The target is the bacterial thiamine biosynthesis protein ThiS.

Target sequence: MDEGAAKKHSSKVEDFRIKVLLQPEGRTVEIEGVRDVQGLLRKLGLRGGDVMVIDVGSSSLLTPDEGLFDGQEVEVRRVISGG

Starting binder: LPRYFKYLVQSVKDLIELVKDSKSSKAILAHNFATGHLKFLQGRKEPPPNMDVEYFQLVVRNILAGAKPSKPKTRLLNSFRELEKEFAIYRAAQ

In silico complex, binder last:
Amino acid sequence: MDEGAAKKHSSKVEDFRIKVLLQPEGRTVEIEGVRDVQGLLRKLGLRGGDVMVIDVGSSSLLTPDEGLFDGQEVEVRRVISGG
Amino acid sequence: LPRYFKYLVQSVKDLIELVKDSKSSKAILAHNFATGHLKFLQGRKEPPPNMDVEYFQLVVRNILAGAKPSKPKTRLLNSFRELEKEFAIYRAAQ
């Protein structure tokens, strides 16, 4: 556990369990093994340009580069743009 | 169309103006959302679903929280204040 060298080896990956409310469908799913919004969308098969991602607890709009935390609850809403 | 609708359309236009030149990730998301939203609103005979208006309000609040003082910001603050008031009245009447 002596730590200076371990960071260089990139041997640790933080796995999170994220609760996702899919809108407008109204479905809740849990997604595991993601660290950020971009990874979450990839697992869901969604593109960042087609959805908005919101942290439920703070009502903050999350961008694809933002990190997630274990047990975080997010809303993923399809953007009805262009008709 | 309900009274809030004109303030919704104006707020969408004002949001586009505020974020059109920003390179931040939130501003780019807001710009894409607002341009699509404006197209969706143009020519409508009925109001959009309430959830779509609520989502727009959330986007505006997020952008305003990070925006520096500017003429476009003031313009959005003014139109958004009216939108919030009139949408709340509309919701209460439903």

Every structure and binding outcome described here is computed rather than measured in an experiment.

## F40M+M51L

What does F40M+M51L do to the starting binder?

The mutant comes out level in the prediction and is not kept. Binder M40 rests against target I80, where F40 only grazes target G83. However, L51 gives up the packing of M51 on target R77, and binder K26 loses its hydrogen bond to the target's L61 backbone, so gains and losses may cancel.

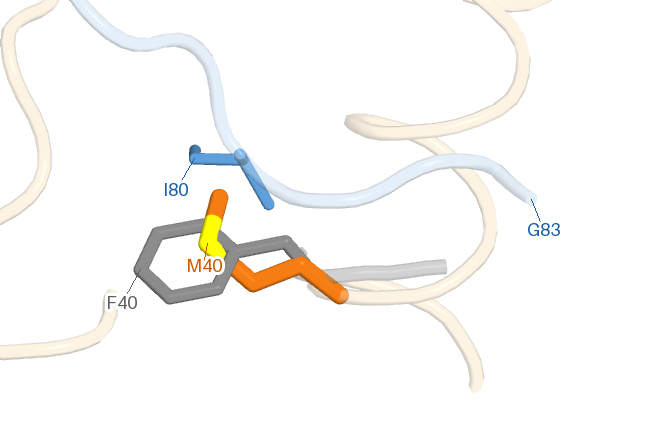
F40M near target I80 and G83, with the old side chain gray, the new one orange and target residues blue. Throughout, dashed lines are the polar contacts of just the one model drawn; some don't hold up in repeat predictions, and the text doesn't count them.

## Y55D+L58Y

How does Y55D+L58Y, in helix 3, fare?

It comes out far behind the start in the prediction. Originally, binder Y55 lies against target M52, I54 and R77, and binder L58 against I54. The mutant cannot be placed reliably. Adding charge and bulk to a largely nonpolar patch may be the cause, but the substitutions cannot be judged separately.

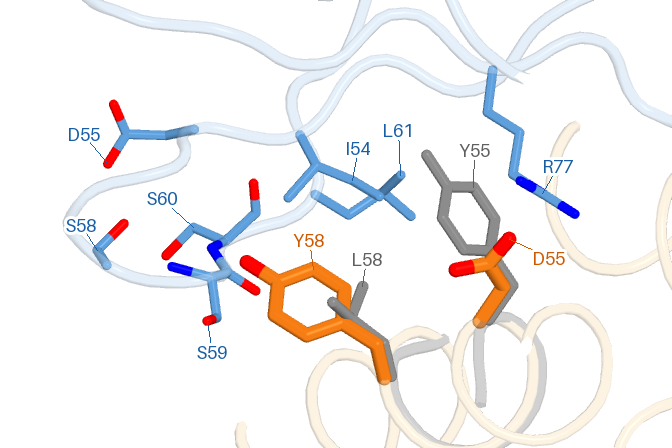
Y55D+L58Y laid onto the earlier pose, near target I54, S59, L61 and R77.

## F40Y

Does the hydroxyl added by F40Y matter to the starting binder?

The prediction is about even, and the start stays. This helix 2 ring brushes the target's tail either way, at G83 before and at S81 and G82 after, while binder K26 loses contact with target T63.

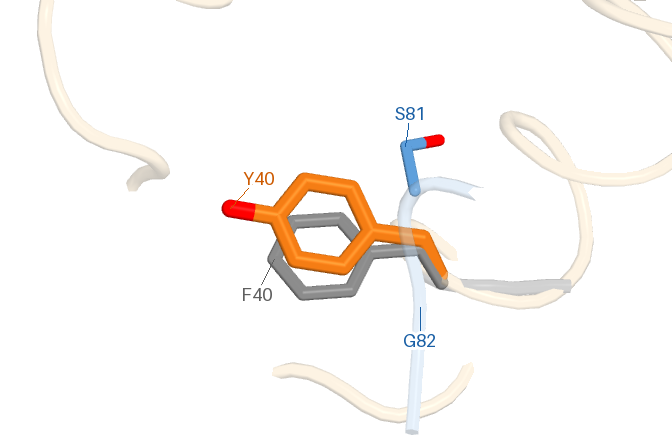
F40Y near target S81 and G82, with the old binder laid onto the new pose.

## L58M

What happens with L58M?

This mutant falls behind the start in the prediction. Binder L58 sits against target I54, and branched leucine may fit there better than flexible methionine, although the mutant's pose is too uncertain to confirm that.

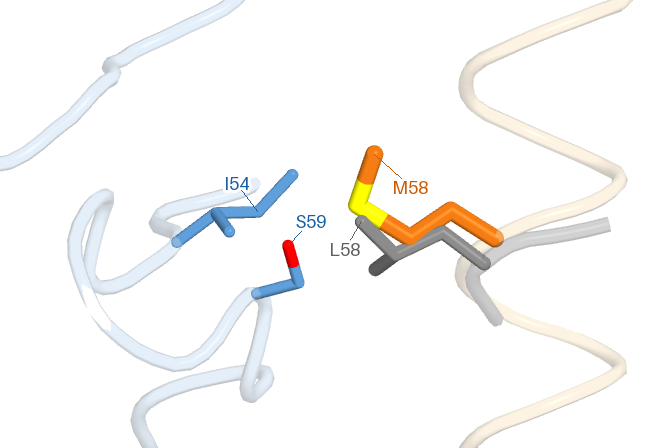
L58M beside target I54 and S59.

## D52L

What if D52L removes a charge from helix 3?

The prediction puts it behind the start. Binder D52 forms a salt bridge with target R77, which leucine cannot do. That loss is a plausible cause, though no dependable pose shows where L52 goes.

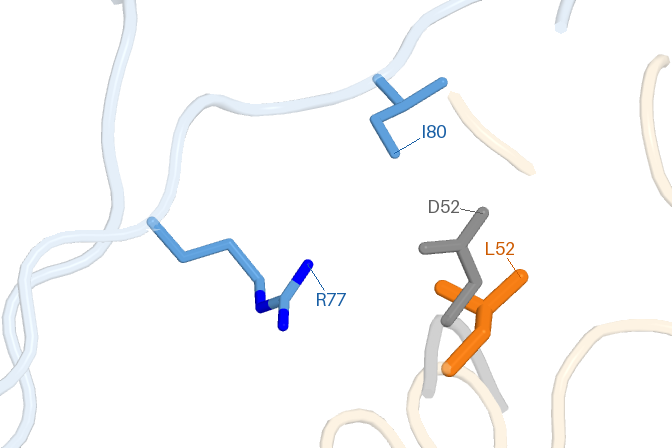
D52L with target R77 and I80.

## K26W

How does helix 2 respond to K26W?

The mutant lands far behind the start in the prediction. Binder K26 hydrogen-bonds to the target's L61 backbone and lies along L61 and T63. Tryptophan may be too bulky here, but its contacts cannot be modelled with confidence.

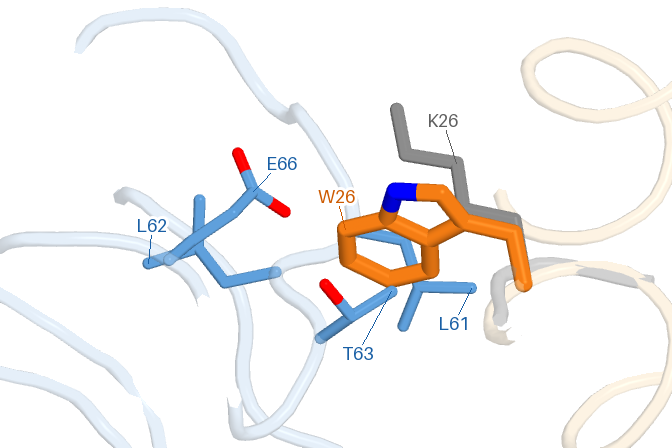
K26W laid onto the earlier pose, near target L61, L62, T63 and E66.

## S25P+F33Y

What about S25P+F33Y, both in helix 2?

The pair comes out ahead in the prediction and becomes the best design so far. P25 keeps serine's contact with target T63, while Y33 reaches target M52 as well as the V79 that F33 touches. Binder F40 gains target I80, and binder K26 loses T63. The wider reach of Y33 may help, though this mutant does not isolate it.

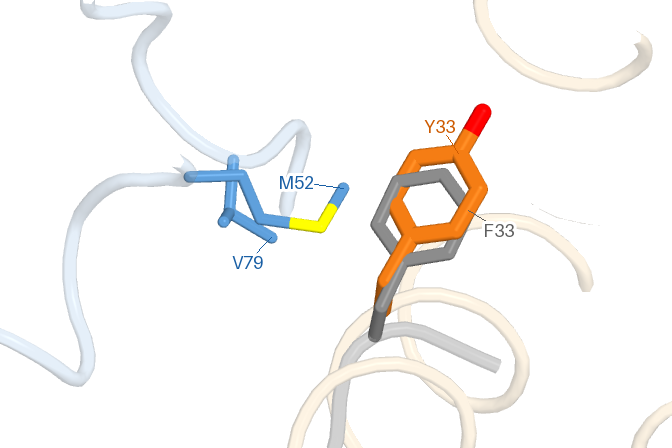
F33Y with target M52 and V79.

## M51L

With S25P+F33Y carried forward, what does M51L do?

It slips behind the best design so far in the prediction. Binder M51, in helix 3, only skims target Q23 and R77, and L51 makes no lasting contact. Such faint contacts hardly explain the drop.

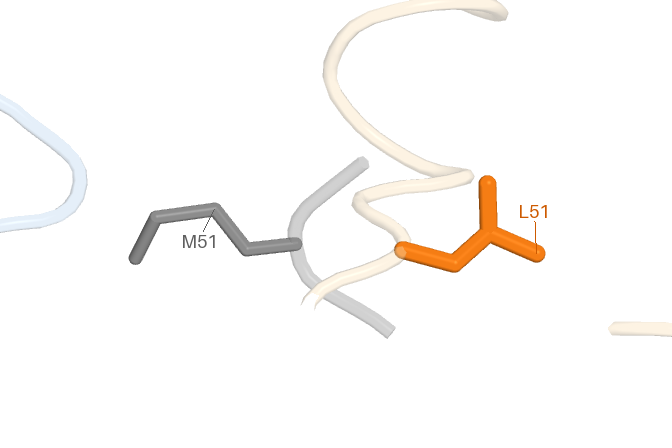
M51L, with the old binder laid onto the new pose and no target residue close enough to draw.

## Y33L+Y55V

What follows when Y33L+Y55V replaces two rings?

In the prediction, the mutant finishes far behind. L33 still touches target M52 and V79, but V55 retains only target M52, losing tyrosine's contacts with I54 and R77. Valine is short and poorly suited to helices, which may matter, though either substitution could contribute.

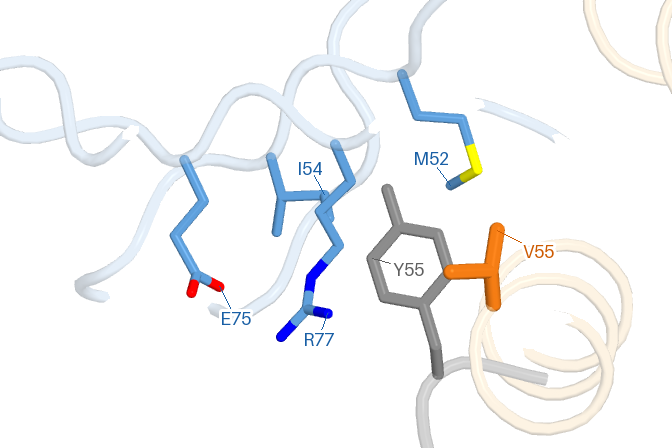
Y55V among target M52, I54, E75 and R77.

## K26V

How does K26V compare?

It comes out behind in the prediction. Valine still meets target L61, but lysine's hydrogen bond to that backbone disappears, and binder V59 parts from target M52. Nonpolar contact alone seems a poor substitute for lysine's reach and polar tip.

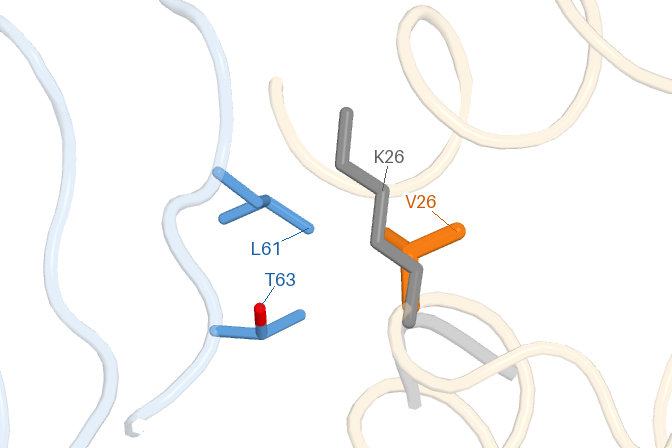
K26V beside target L61 and T63.

## P25D+K39I

Where does P25D+K39I, in helix 2, leave the binder?

The prediction places it behind the best design so far. D25 preserves proline's contact with target T63 but sits near target D65, where like charges probably repel. I39 loses lysine's glancing contact with target G82 and may share the blame.

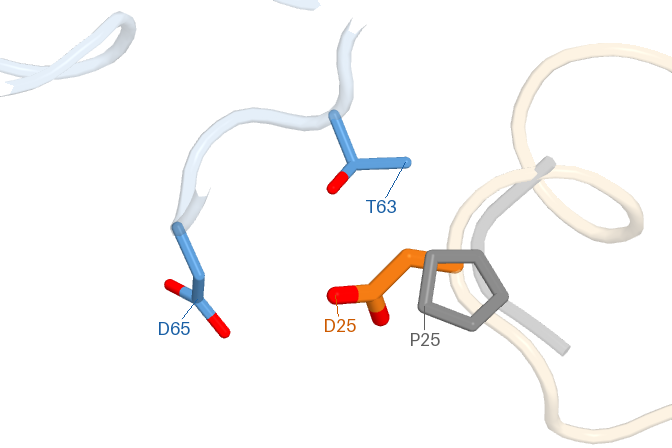
P25D near target T63 and D65.

## Y55L

What does Y55L change?

The mutant moves far ahead in the prediction, so Y55L joins S25P+F33Y. Of tyrosine's target partners, M52, I54 and R77, leucine keeps only M52, while binder V59 shifts from target M52 to L61. The contacts alone do not explain so large a gain; perhaps compact, helix-friendly leucine lets helix 3 settle better.

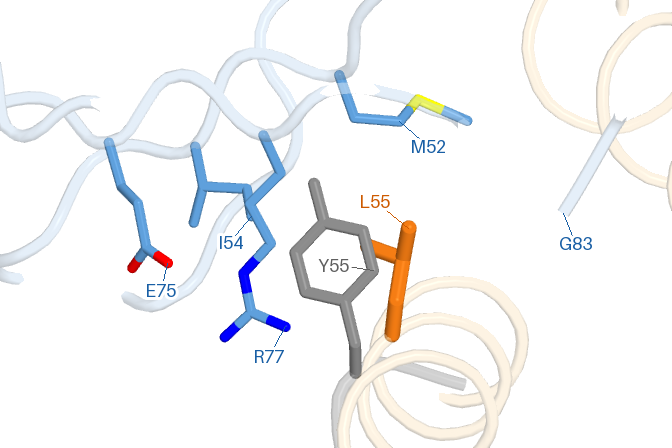
Y55L with target M52, I54, E75, R77 and G83.

## F40Y in a new background

How does F40Y fare on top of S25P+F33Y+Y55L?

Here it comes out ahead in the prediction and is kept. Y40 packs against target I80, whereas F40 only brushes I80 and S81. Binder N32 also gains hydrogen bonds to target S81 and the backbones of G49 and G82. The benefit may come from seating the target's tail, and the earlier tie suggests it depends on the surrounding substitutions.

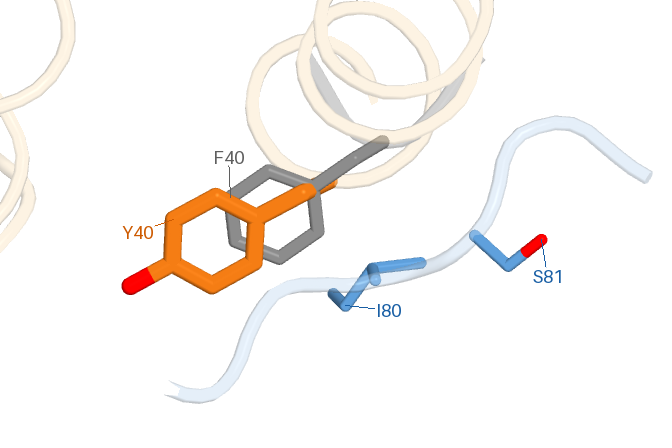
F40Y beside target I80 and S81.

## N62I

What is the effect of N62I in helix 3?

It drops behind the best design so far in the prediction. Isoleucine preserves the packing on target S60 and L61 but cannot make asparagine's hydrogen bonds to the S59 and L61 backbone. Binder K26, L58 and V59 also lose target L61, suggesting that N62 aligns its neighbours.

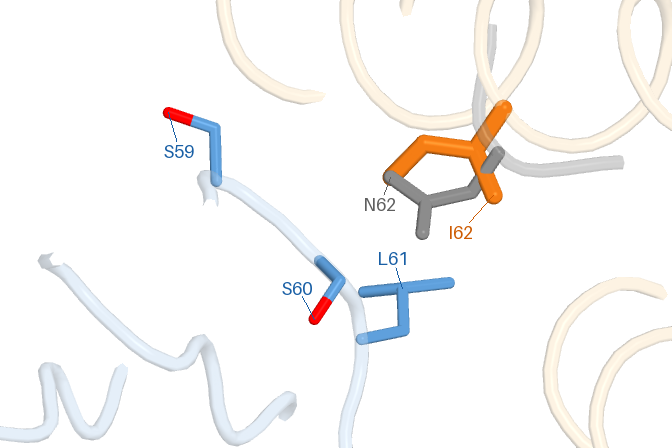
N62I with target S59, S60 and L61.

## Y33F

What if Y33F restores the starting residue?

The reversal ends up behind in the prediction. Both rings touch target M52 and V79, but without the hydroxyl, binder N32 loses hydrogen bonds to target G49, S81 and G82. Tyrosine may therefore support that network indirectly.

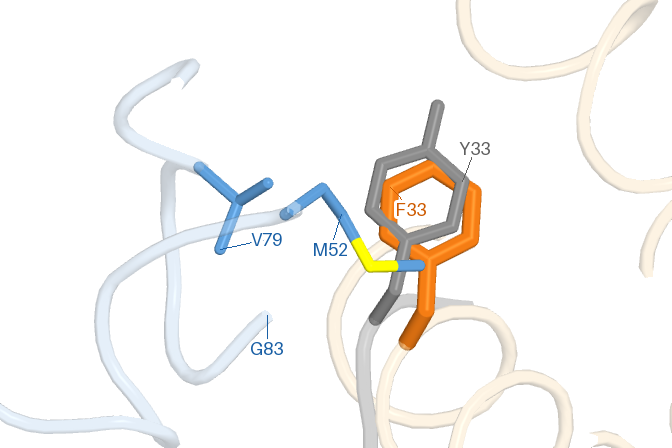
Y33F near target M52, V79 and G83.

## L29M+M51Y

How does L29M+M51Y, spanning helices 2 and 3, turn out?

It trails far behind in the prediction. M29 adds target M52 and L61 to leucine's T63 contact, and binder Y40 gains target G83. However, Y51 moves to target I80, abandoning the packing and backbone hydrogen bond that M51 now makes with target R77. The binder's N32 network also breaks. These losses may outweigh the added packing, with neither substitution singled out.

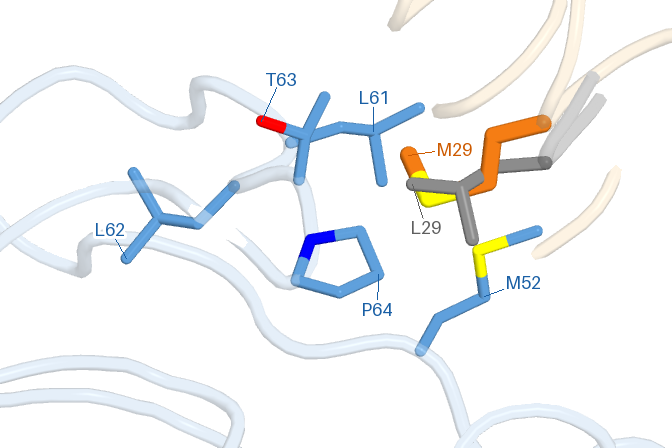
L29M among target M52, L61, L62, T63 and P64.

## G36I+M51D

And what of G36I+M51D?

This pair comes out behind in the prediction. In helix 2, I36 presses on target I80, where glycine only skirts the tail, while D51 barely reaches methionine's partner, target R77. Binder D52 gains hydrogen bonds to target S81, and binder L55 meets target V79, but the binder's N32 network is lost. Either a displaced tail or the looser R77 contact could be responsible.

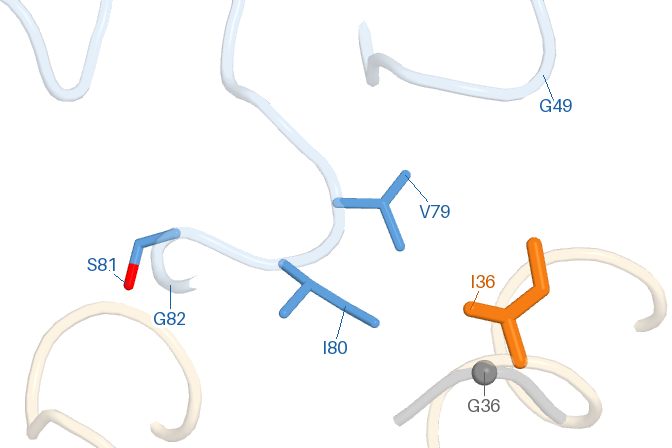
G36I with target G49, V79, I80, S81 and G82.

## N32E

What does N32E bring to helix 2?

The mutant is behind in the prediction. N32 hydrogen-bonds to target G49, S81 and G82, whereas E32 holds no stable contact. Binder T35 and L58 lose target G82 and S59, respectively, although binder M51 gains target Q23. Glutamate probably fits poorly because its longer, charged side chain cannot donate hydrogen bonds.

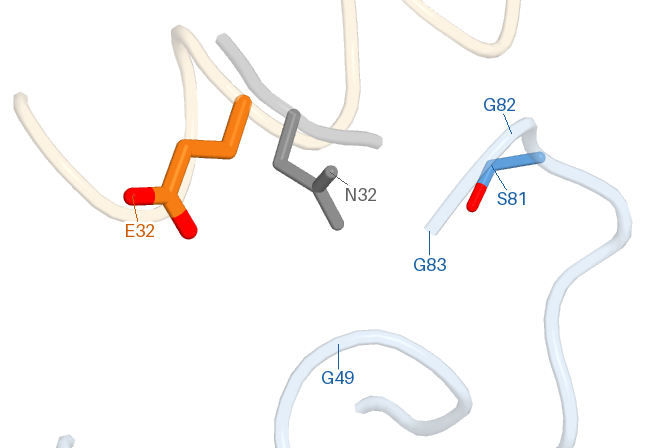
N32E near target G49, S81, G82 and G83.

## The overall best

Which design leads?

S25P+F33Y+F40Y+Y55L comes out far ahead of the start in the prediction, with a confidently modelled interface.

Its sequence: LPRYFKYLVQSVKDLIELVKDSKSPKAILAHNYATGHLKYLQGRKEPPPNMDVELFQLVVRNILAGAKPSKPKTRLLNSFRELEKEFAIYRAAQ

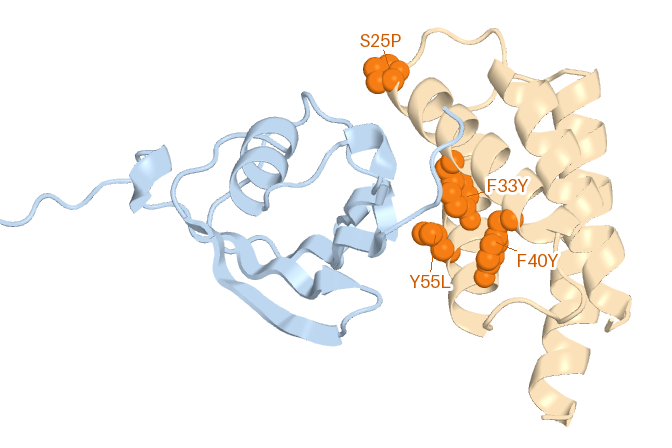
The final complex, with the target pale blue, the binder pale orange and side chains that differ from the start as orange spheres.

## What ThiS wants

What do the predictions favor in a binder?

On helix 2, they favor N32 for hydrogen bonds to target G49, S81 and G82, apparently supported by Y33 on target M52 and V79 and by Y40 on target I80. Binder P25 and L29 cover target T63, and the long side chain of K26 meets target L61.

On helix 3, they favor methionine at 51 and leucine at 55, both against target R77 in the final model, and aspartate over leucine at 52. Nonpolar L58 and V59 gather around target L61, with L58 also reaching target I54, while the amide of N62 bonds to the target's S59 and L61 backbone.

The predictions argue against replacing binder K26, D52 or N62 with hydrophobic residues, N32 with glutamate, or L58 with methionine. Acidic residues at 25, 51 or 55, valine at 55 and bulk at 36 also look unfavorable, though that evidence comes only from paired substitutions.